The target was an antibiotic biosynthesis monooxygenase from an archaeon.

Target sequence: MTITLIATMSIREGMMEDAKKALKEGVPKVLANEPGLLEYSPHTVGGKGNENLIIFYEIYKDQEAQKIHGENQRKFDFMHTFGRYVDRNVPVDFKFCSKIL

Starting minibinder sequence: QLFDLENATPGQRAALRQDESFVRQAQQMEIEQLDMHLNLVQDYLAMAQSPDDEDEEEAEDERLDPEAAEALLAALRRVIERRKAAA

This is the structural model for those sequences.
Amino acid sequence: MTITLIATMSIREGMMEDAKKALKEGVPKVLANEPGLLEYSPHTVGGKGNENLIIFYEIYKDQEAQKIHGENQRKFDFMHTFGRYVDRNVPVDFKFCSKIL
Amino acid sequence: QLFDLENATPGQRAALRQDESFVRQAQQMEIEQLDMHLNLVQDYLAMAQSPDDEDEEEAEDERLDPEAAEALLAALRRVIERRKAAA
Repeated sequence: MTITLIATMSIREGMMEDAKKALKEGVPKVLANEPGLLEYSPHTVGGKGNENLIIFYEIYKDQEAQKIHGENQRKFDFMHTFGRYVDRNVPVDFKFCSKIL
Repeated sequence: QLFDLENATPGQRAALRQDESFVRQAQQMEIEQLDMHLNLVQDYLAMAQSPDDEDEEEAEDERLDPEAAEALLAALRRVIERRKAAA
């Protein structure tokens, strides 16, 4: 059974373009290295007041794939680069989801 | 108990807000999701502890020290254990 995760993060003021650049470089590498990671796509959020938000839409083949992703995140330069831009004053939110269809 | 709130740094206050959010999320999740949630929180806290940017002065004030990170994980583990025991 697949696992769907929606993760919401806030980016530090003035750093969204840097965050986007880090994601554009890093996300394809993560996908290429993790065959059990079926979806790994960051999105900006439209609307007033959402200028600093990024939502990750993630689908894992199973729980083992999710565990492998977590273990790998510290090994990629992506974690070091992108992590610098995250605003730690705004709580990160994790929601596990189920497809209706 | 996690921090002395009157003397907390900005980073410690941010970590406390984040911990309250993680605990609330764990209280609302399905039992089957709790171990995955804990793994996600561990990964996030490791990121918050890493040396990360060129501005050492600002980075140190926002960085979460390892002892605080361990305390936050212990608090979350207790919530998870209570939920599993009540199920």

All structures and binding changes described here were computed by a model that scored predicted interfaces, and none was measured.

The first round combined Q33W and H37W in the binder's third helix, and predicted binding was far weaker. Q33 had rested against the target's F96, while H37 had only grazed target F94 and F96. The variant could not be placed reliably on the target. Two bulky indole rings may have crowded these phenylalanines, but neither mutation could be blamed alone. The starting design remained the running best.

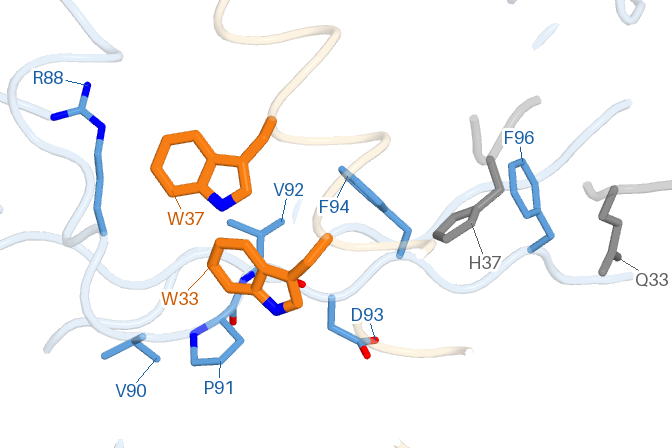
Q33W and H37W are overlaid on the earlier pose near target F94 and F96, with old side chains in gray, new ones in orange and target residues in blue. The close-ups each come from a single predicted structure, whose polar contacts are dashed; the text goes by what most predictions agree on, which may be fewer bonds.

Q33L and M36L, in the same helix, came out far behind in the prediction and were discarded. M36 had lain against the target's I3, Q63, Q66 and F96, and Q33 against F96. Again the model found no dependable pose. Leucine lacks both glutamine's polar amide and methionine's flexible reach, and either loss could have mattered.

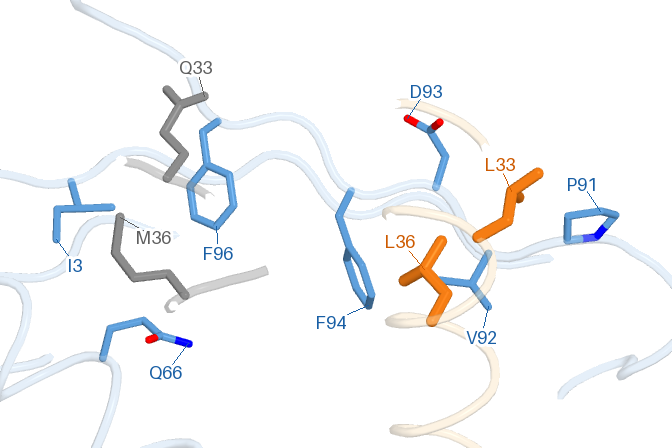
M36L and Q33L are overlaid on the earlier pose near target I3, Q66 and F96.

With Q33R and L40M, the design was far less likely to bind, by the model, and was set aside. L40, also in the third helix, had touched the target's L5, F94 and F96, but the variant's placement was too uncertain to show what replaced those contacts. Every variant so far had changed Q33, which suggested a sensitive position, although a second mutation had always accompanied it.

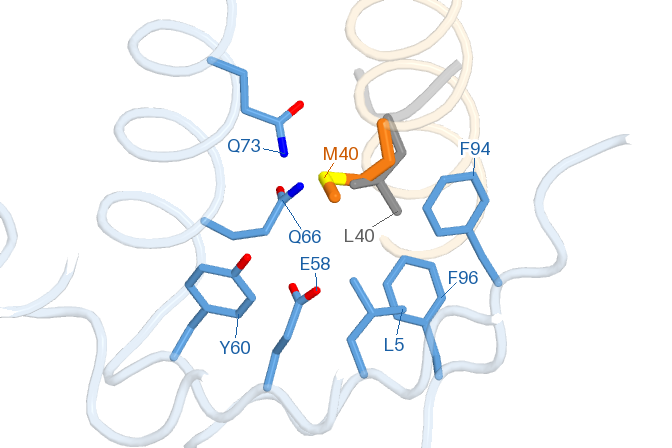
L40M is shown near target L5, F94 and F96.

The next round paired A14L, in the second helix, with S50N, in a loop, and predicted binding was essentially unchanged. L14 settled against the target's R88, which alanine had only brushed. N50 hydrogen-bonded to target H80, where serine had made no lasting contact. These additions brought no net benefit and were not kept.

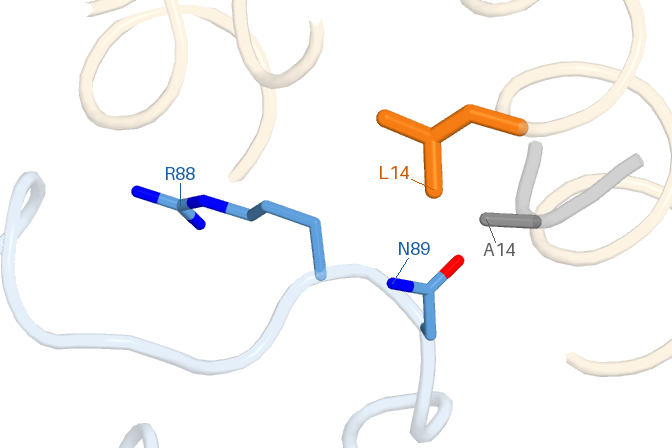
A14L is shown beside target R88 and N89.

L40A came out far ahead in the prediction and became the running best. Of the target residues that leucine had touched, L5, F94 and F96, alanine kept only F94. Its neighbors adjusted, however: binder H37 now lay against F94, and binder Q33 and M36 formed hydrogen bonds with target F96 and Q66, respectively, though a few packing contacts were lost. Leucine had probably propped the helix away from the target, so that trimming it let the surrounding residues seat better.

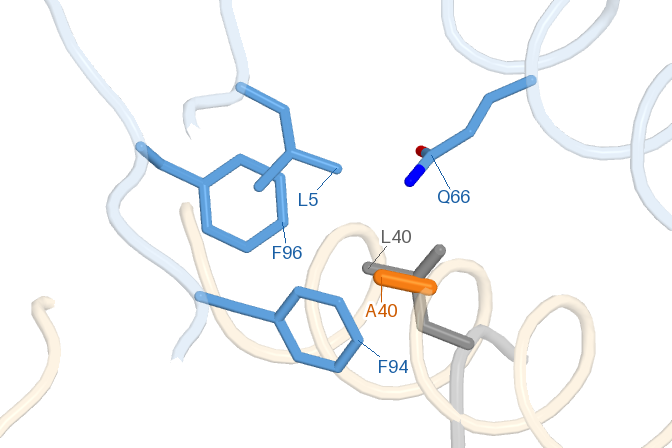
L40A is shown among target L5, Q66, F94 and F96.

A40V was far inferior by the score, so alanine stayed. Valine touched target F96 as well as F94, but binder H37 left F94, and binder Q25 lost its hydrogen bonds to the backbone of target V92 and F94. This supported the inference that position 40 had little room: even two extra methyl groups appeared to disrupt the fit nearby.

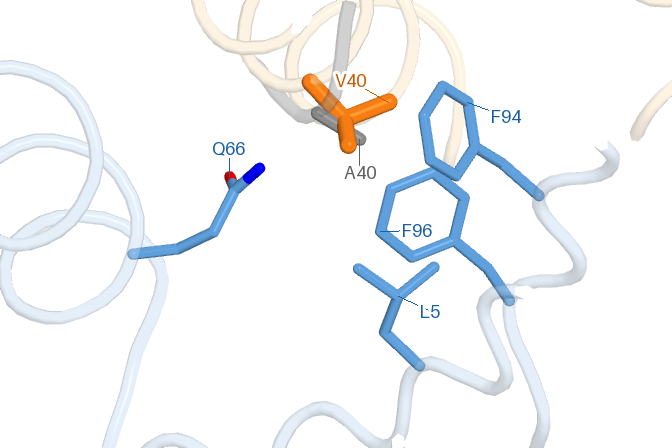
A40V is shown with target L5, Q66, F94 and F96.

The loop mutation E62D left predicted binding about level and was not retained. Glutamate had only skimmed the target's R88, whereas aspartate formed salt bridges with target R12 and R88. It also sat close to target D87, whose like charge may have offset the attraction.

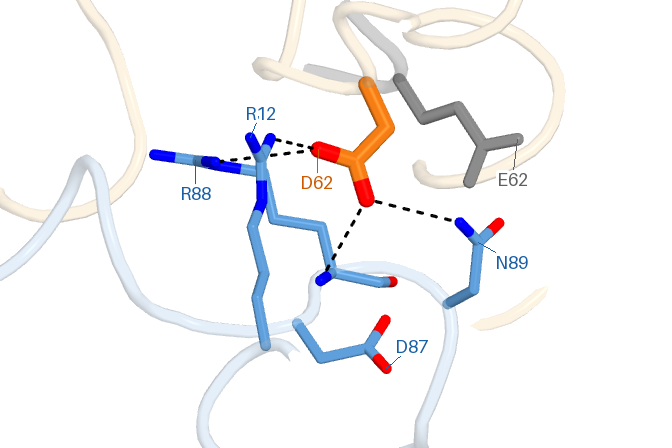
E62D is shown near target R12, D87 and R88.

Together, D43N and A48L in the third helix made predicted binding stronger, giving a new running best. D43 had made only glancing contacts. N43 lay against the target's H69 and G70, hydrogen-bonded to the backbone of target Q66 and G70, and bonded through its own backbone to target Q73. Unlike a charged carboxylate, its neutral amide could donate hydrogen bonds, which plausibly suited this backbone-lined spot. L48 gave up alanine's backbone hydrogen bond to target R88, but still touched that residue and reached target G83 too. The round did not separate the two contributions.

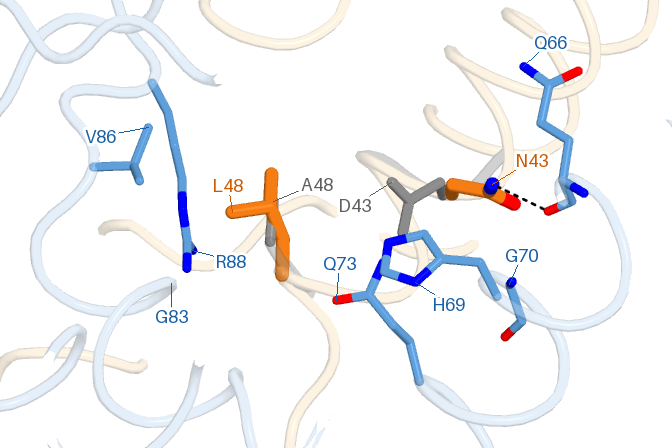
D43N and A48L are shown with target Q66, H69, G70, Q73, G83 and R88.

S50T made no appreciable difference to the score and was dropped. Neither serine nor threonine held a lasting contact with the target from this loop, so the added methyl group apparently had nothing to engage.

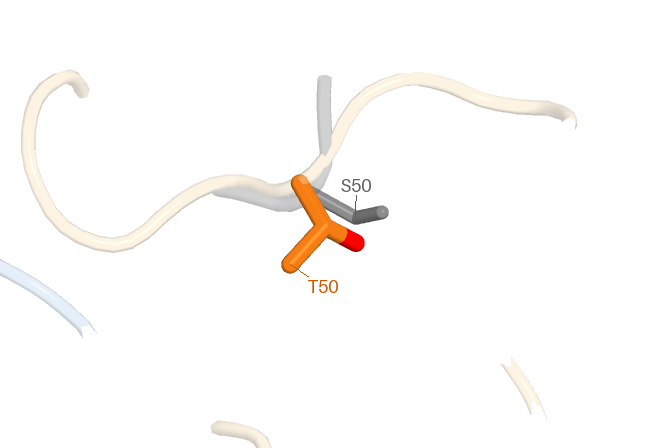
S50T is shown with no target residue near enough to be drawn.

At the adjacent loop position, Q49F finished about even with the running best in the prediction and was not adopted. Glutamine had lightly touched the target's R74 and H80. F49 hydrogen-bonded to H80, but through its backbone, and the aromatic ring found no steady partner.

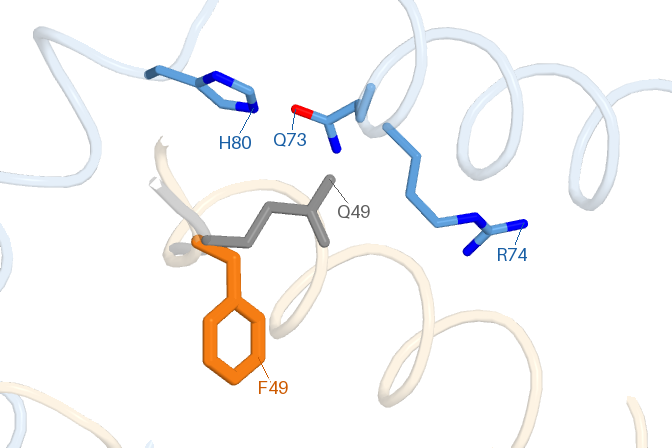
Q49F is shown near target Q73, R74 and H80.

After H37M, the design was about as likely to bind as before, by the model. Histidine had contacted the target's F94, and methionine extended that contact to F96. A nonpolar chain was a reasonable match for these rings, but the wider contact yielded no clear gain, and the running best stood.

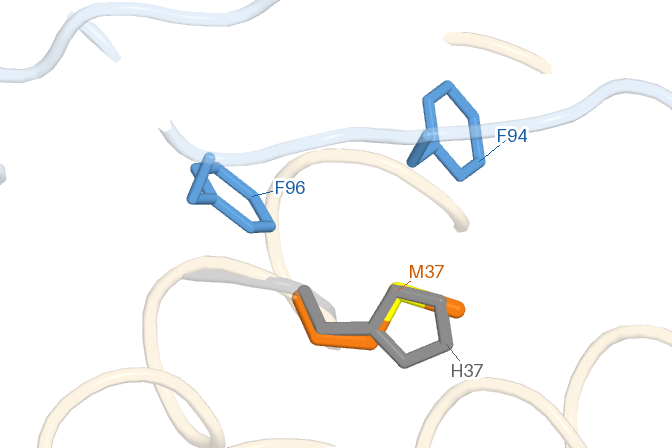
H37M is shown against target F94 and F96.

Q49L also left predicted binding much the same and was not kept. Leucine lost glutamine's faint contacts with target R74 and H80 and established no others. Since polar, aromatic and aliphatic residues all fared alike here, the side chain seemed to contribute little.

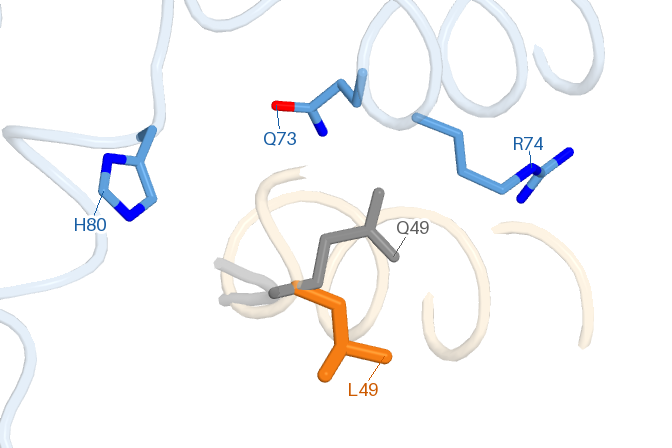
Q49L is shown near target Q73, R74 and H80.

M36K, in the third helix, and the loop mutation R63A were together neither superior nor inferior by the score. Lysine preserved methionine's contacts with target I3, Q63 and F96 and its backbone hydrogen bond to target Q66, probably because its long hydrocarbon stem could stand in for methionine. Binder A63 formed a backbone hydrogen bond with target R88, which arginine had hardly touched. Neither was carried forward.

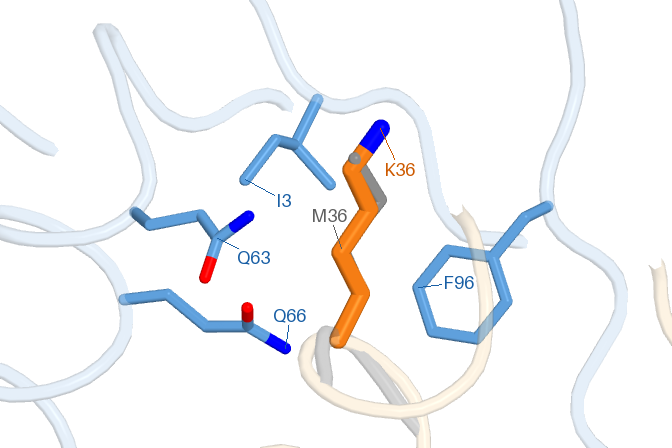
M36K is shown among target I3, Q63, Q66 and F96.

The prediction hardly moved with the loop mutation E56I, and the running best was unchanged. Glutamate had made no lasting contact, and isoleucine merely grazed the target's R84, presumably too lightly to bury much nonpolar surface.

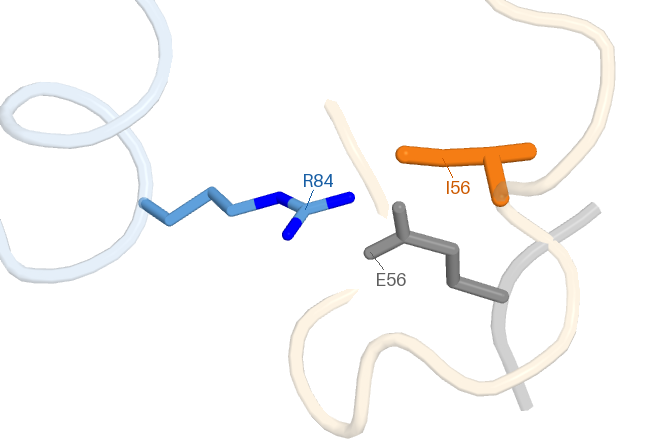
E56I is shown near target R84.

H37L came out ahead in the prediction and became the running best. Leucine contacted both F94 and F96 of the target, where histidine had engaged only F94. Binder M29 also reached F94, although binder F22 left it and binder Q18 lost hydrogen bonds to the backbone of target V90 and V92. Methionine at position 37 had touched the same rings without benefit, so those contacts alone did not explain the gain. Leucine's compact, less flexible shape may have fitted them better.

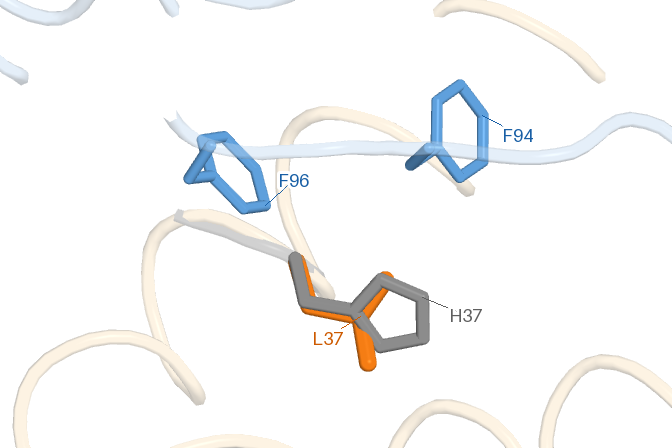
H37L is shown against target F94 and F96.

Combining R17A, in the second helix, with the loop mutation L64H gave weaker predicted binding, and both were discarded. R17 had hydrogen-bonded to the target's N89, whereas alanine only brushed target P91. H64 lost leucine's slight contact with target R88. The missing hydrogen bond was a plausible cause, but it was not tested alone.

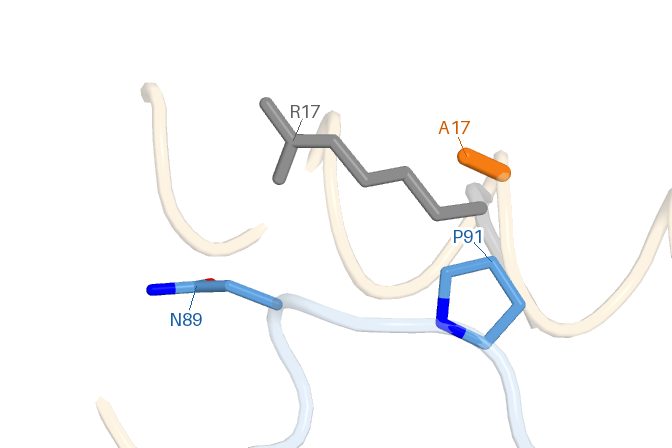
R17A is shown near target N89 and P91.

L48T was inferior by the score, so leucine was retained. L48 had spanned the target's G83, V86 and R88. Threonine still touched V86 and formed a backbone hydrogen bond to R88, but no longer packed against G83 or R88. The smaller, polar residue evidently covered this patch less well.

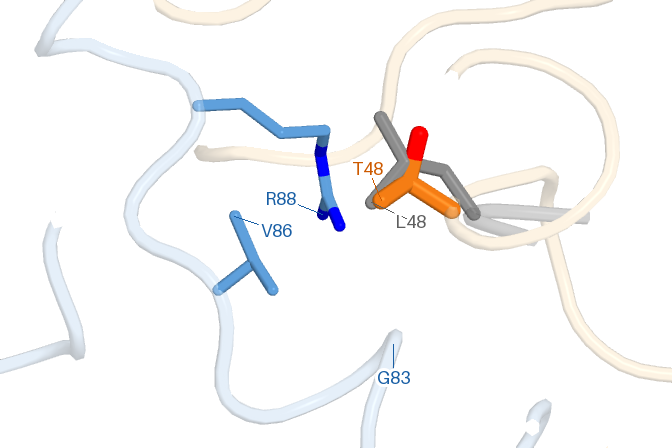
L48T is shown with target G83, V86 and R88.

The best design overall carried H37L, L40A, D43N and A48L. It was far ahead of the start in the prediction, and its interface was modelled with confidence.

Final sequence: QLFDLENATPGQRAALRQDESFVRQAQQMEIEQLDMLLNAVQNYLAMLQSPDDEDEEEAEDERLDPEAAEALLAALRRVIERRKAAA

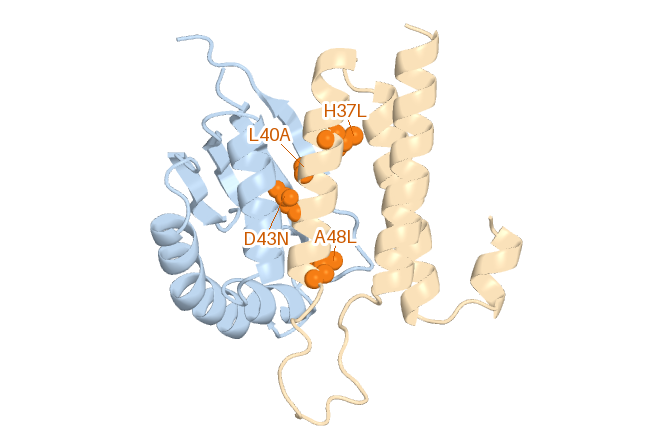
The final complex is shown with the target in pale blue, the binder in pale orange and the side chains that differ from the start as orange spheres.

Against this target, the predictions favored a closely seated third helix, with alanine at binder position 40 and leucine at 37 facing the target's aromatic F94 and F96 patch. Farther along, they favored asparagine at 43, bonding to the backbone of target Q66 and G70, together with leucine at 48, covering target G83, V86 and R88. Binder M36, Y44 and M47 supplied further nonpolar contact, while in the second helix R17 hydrogen-bonded to target N89 and Q25 to the backbone of target V92 and F94.

The predictions argued most clearly against extra bulk at binder position 40, and also against threonine at 48. Replacing Q33 or R17 looked risky, though each had been changed only alongside another residue. Mutations at loop positions 49, 50, 56 and 62 offered little, even when they added hydrogen bonds or salt bridges.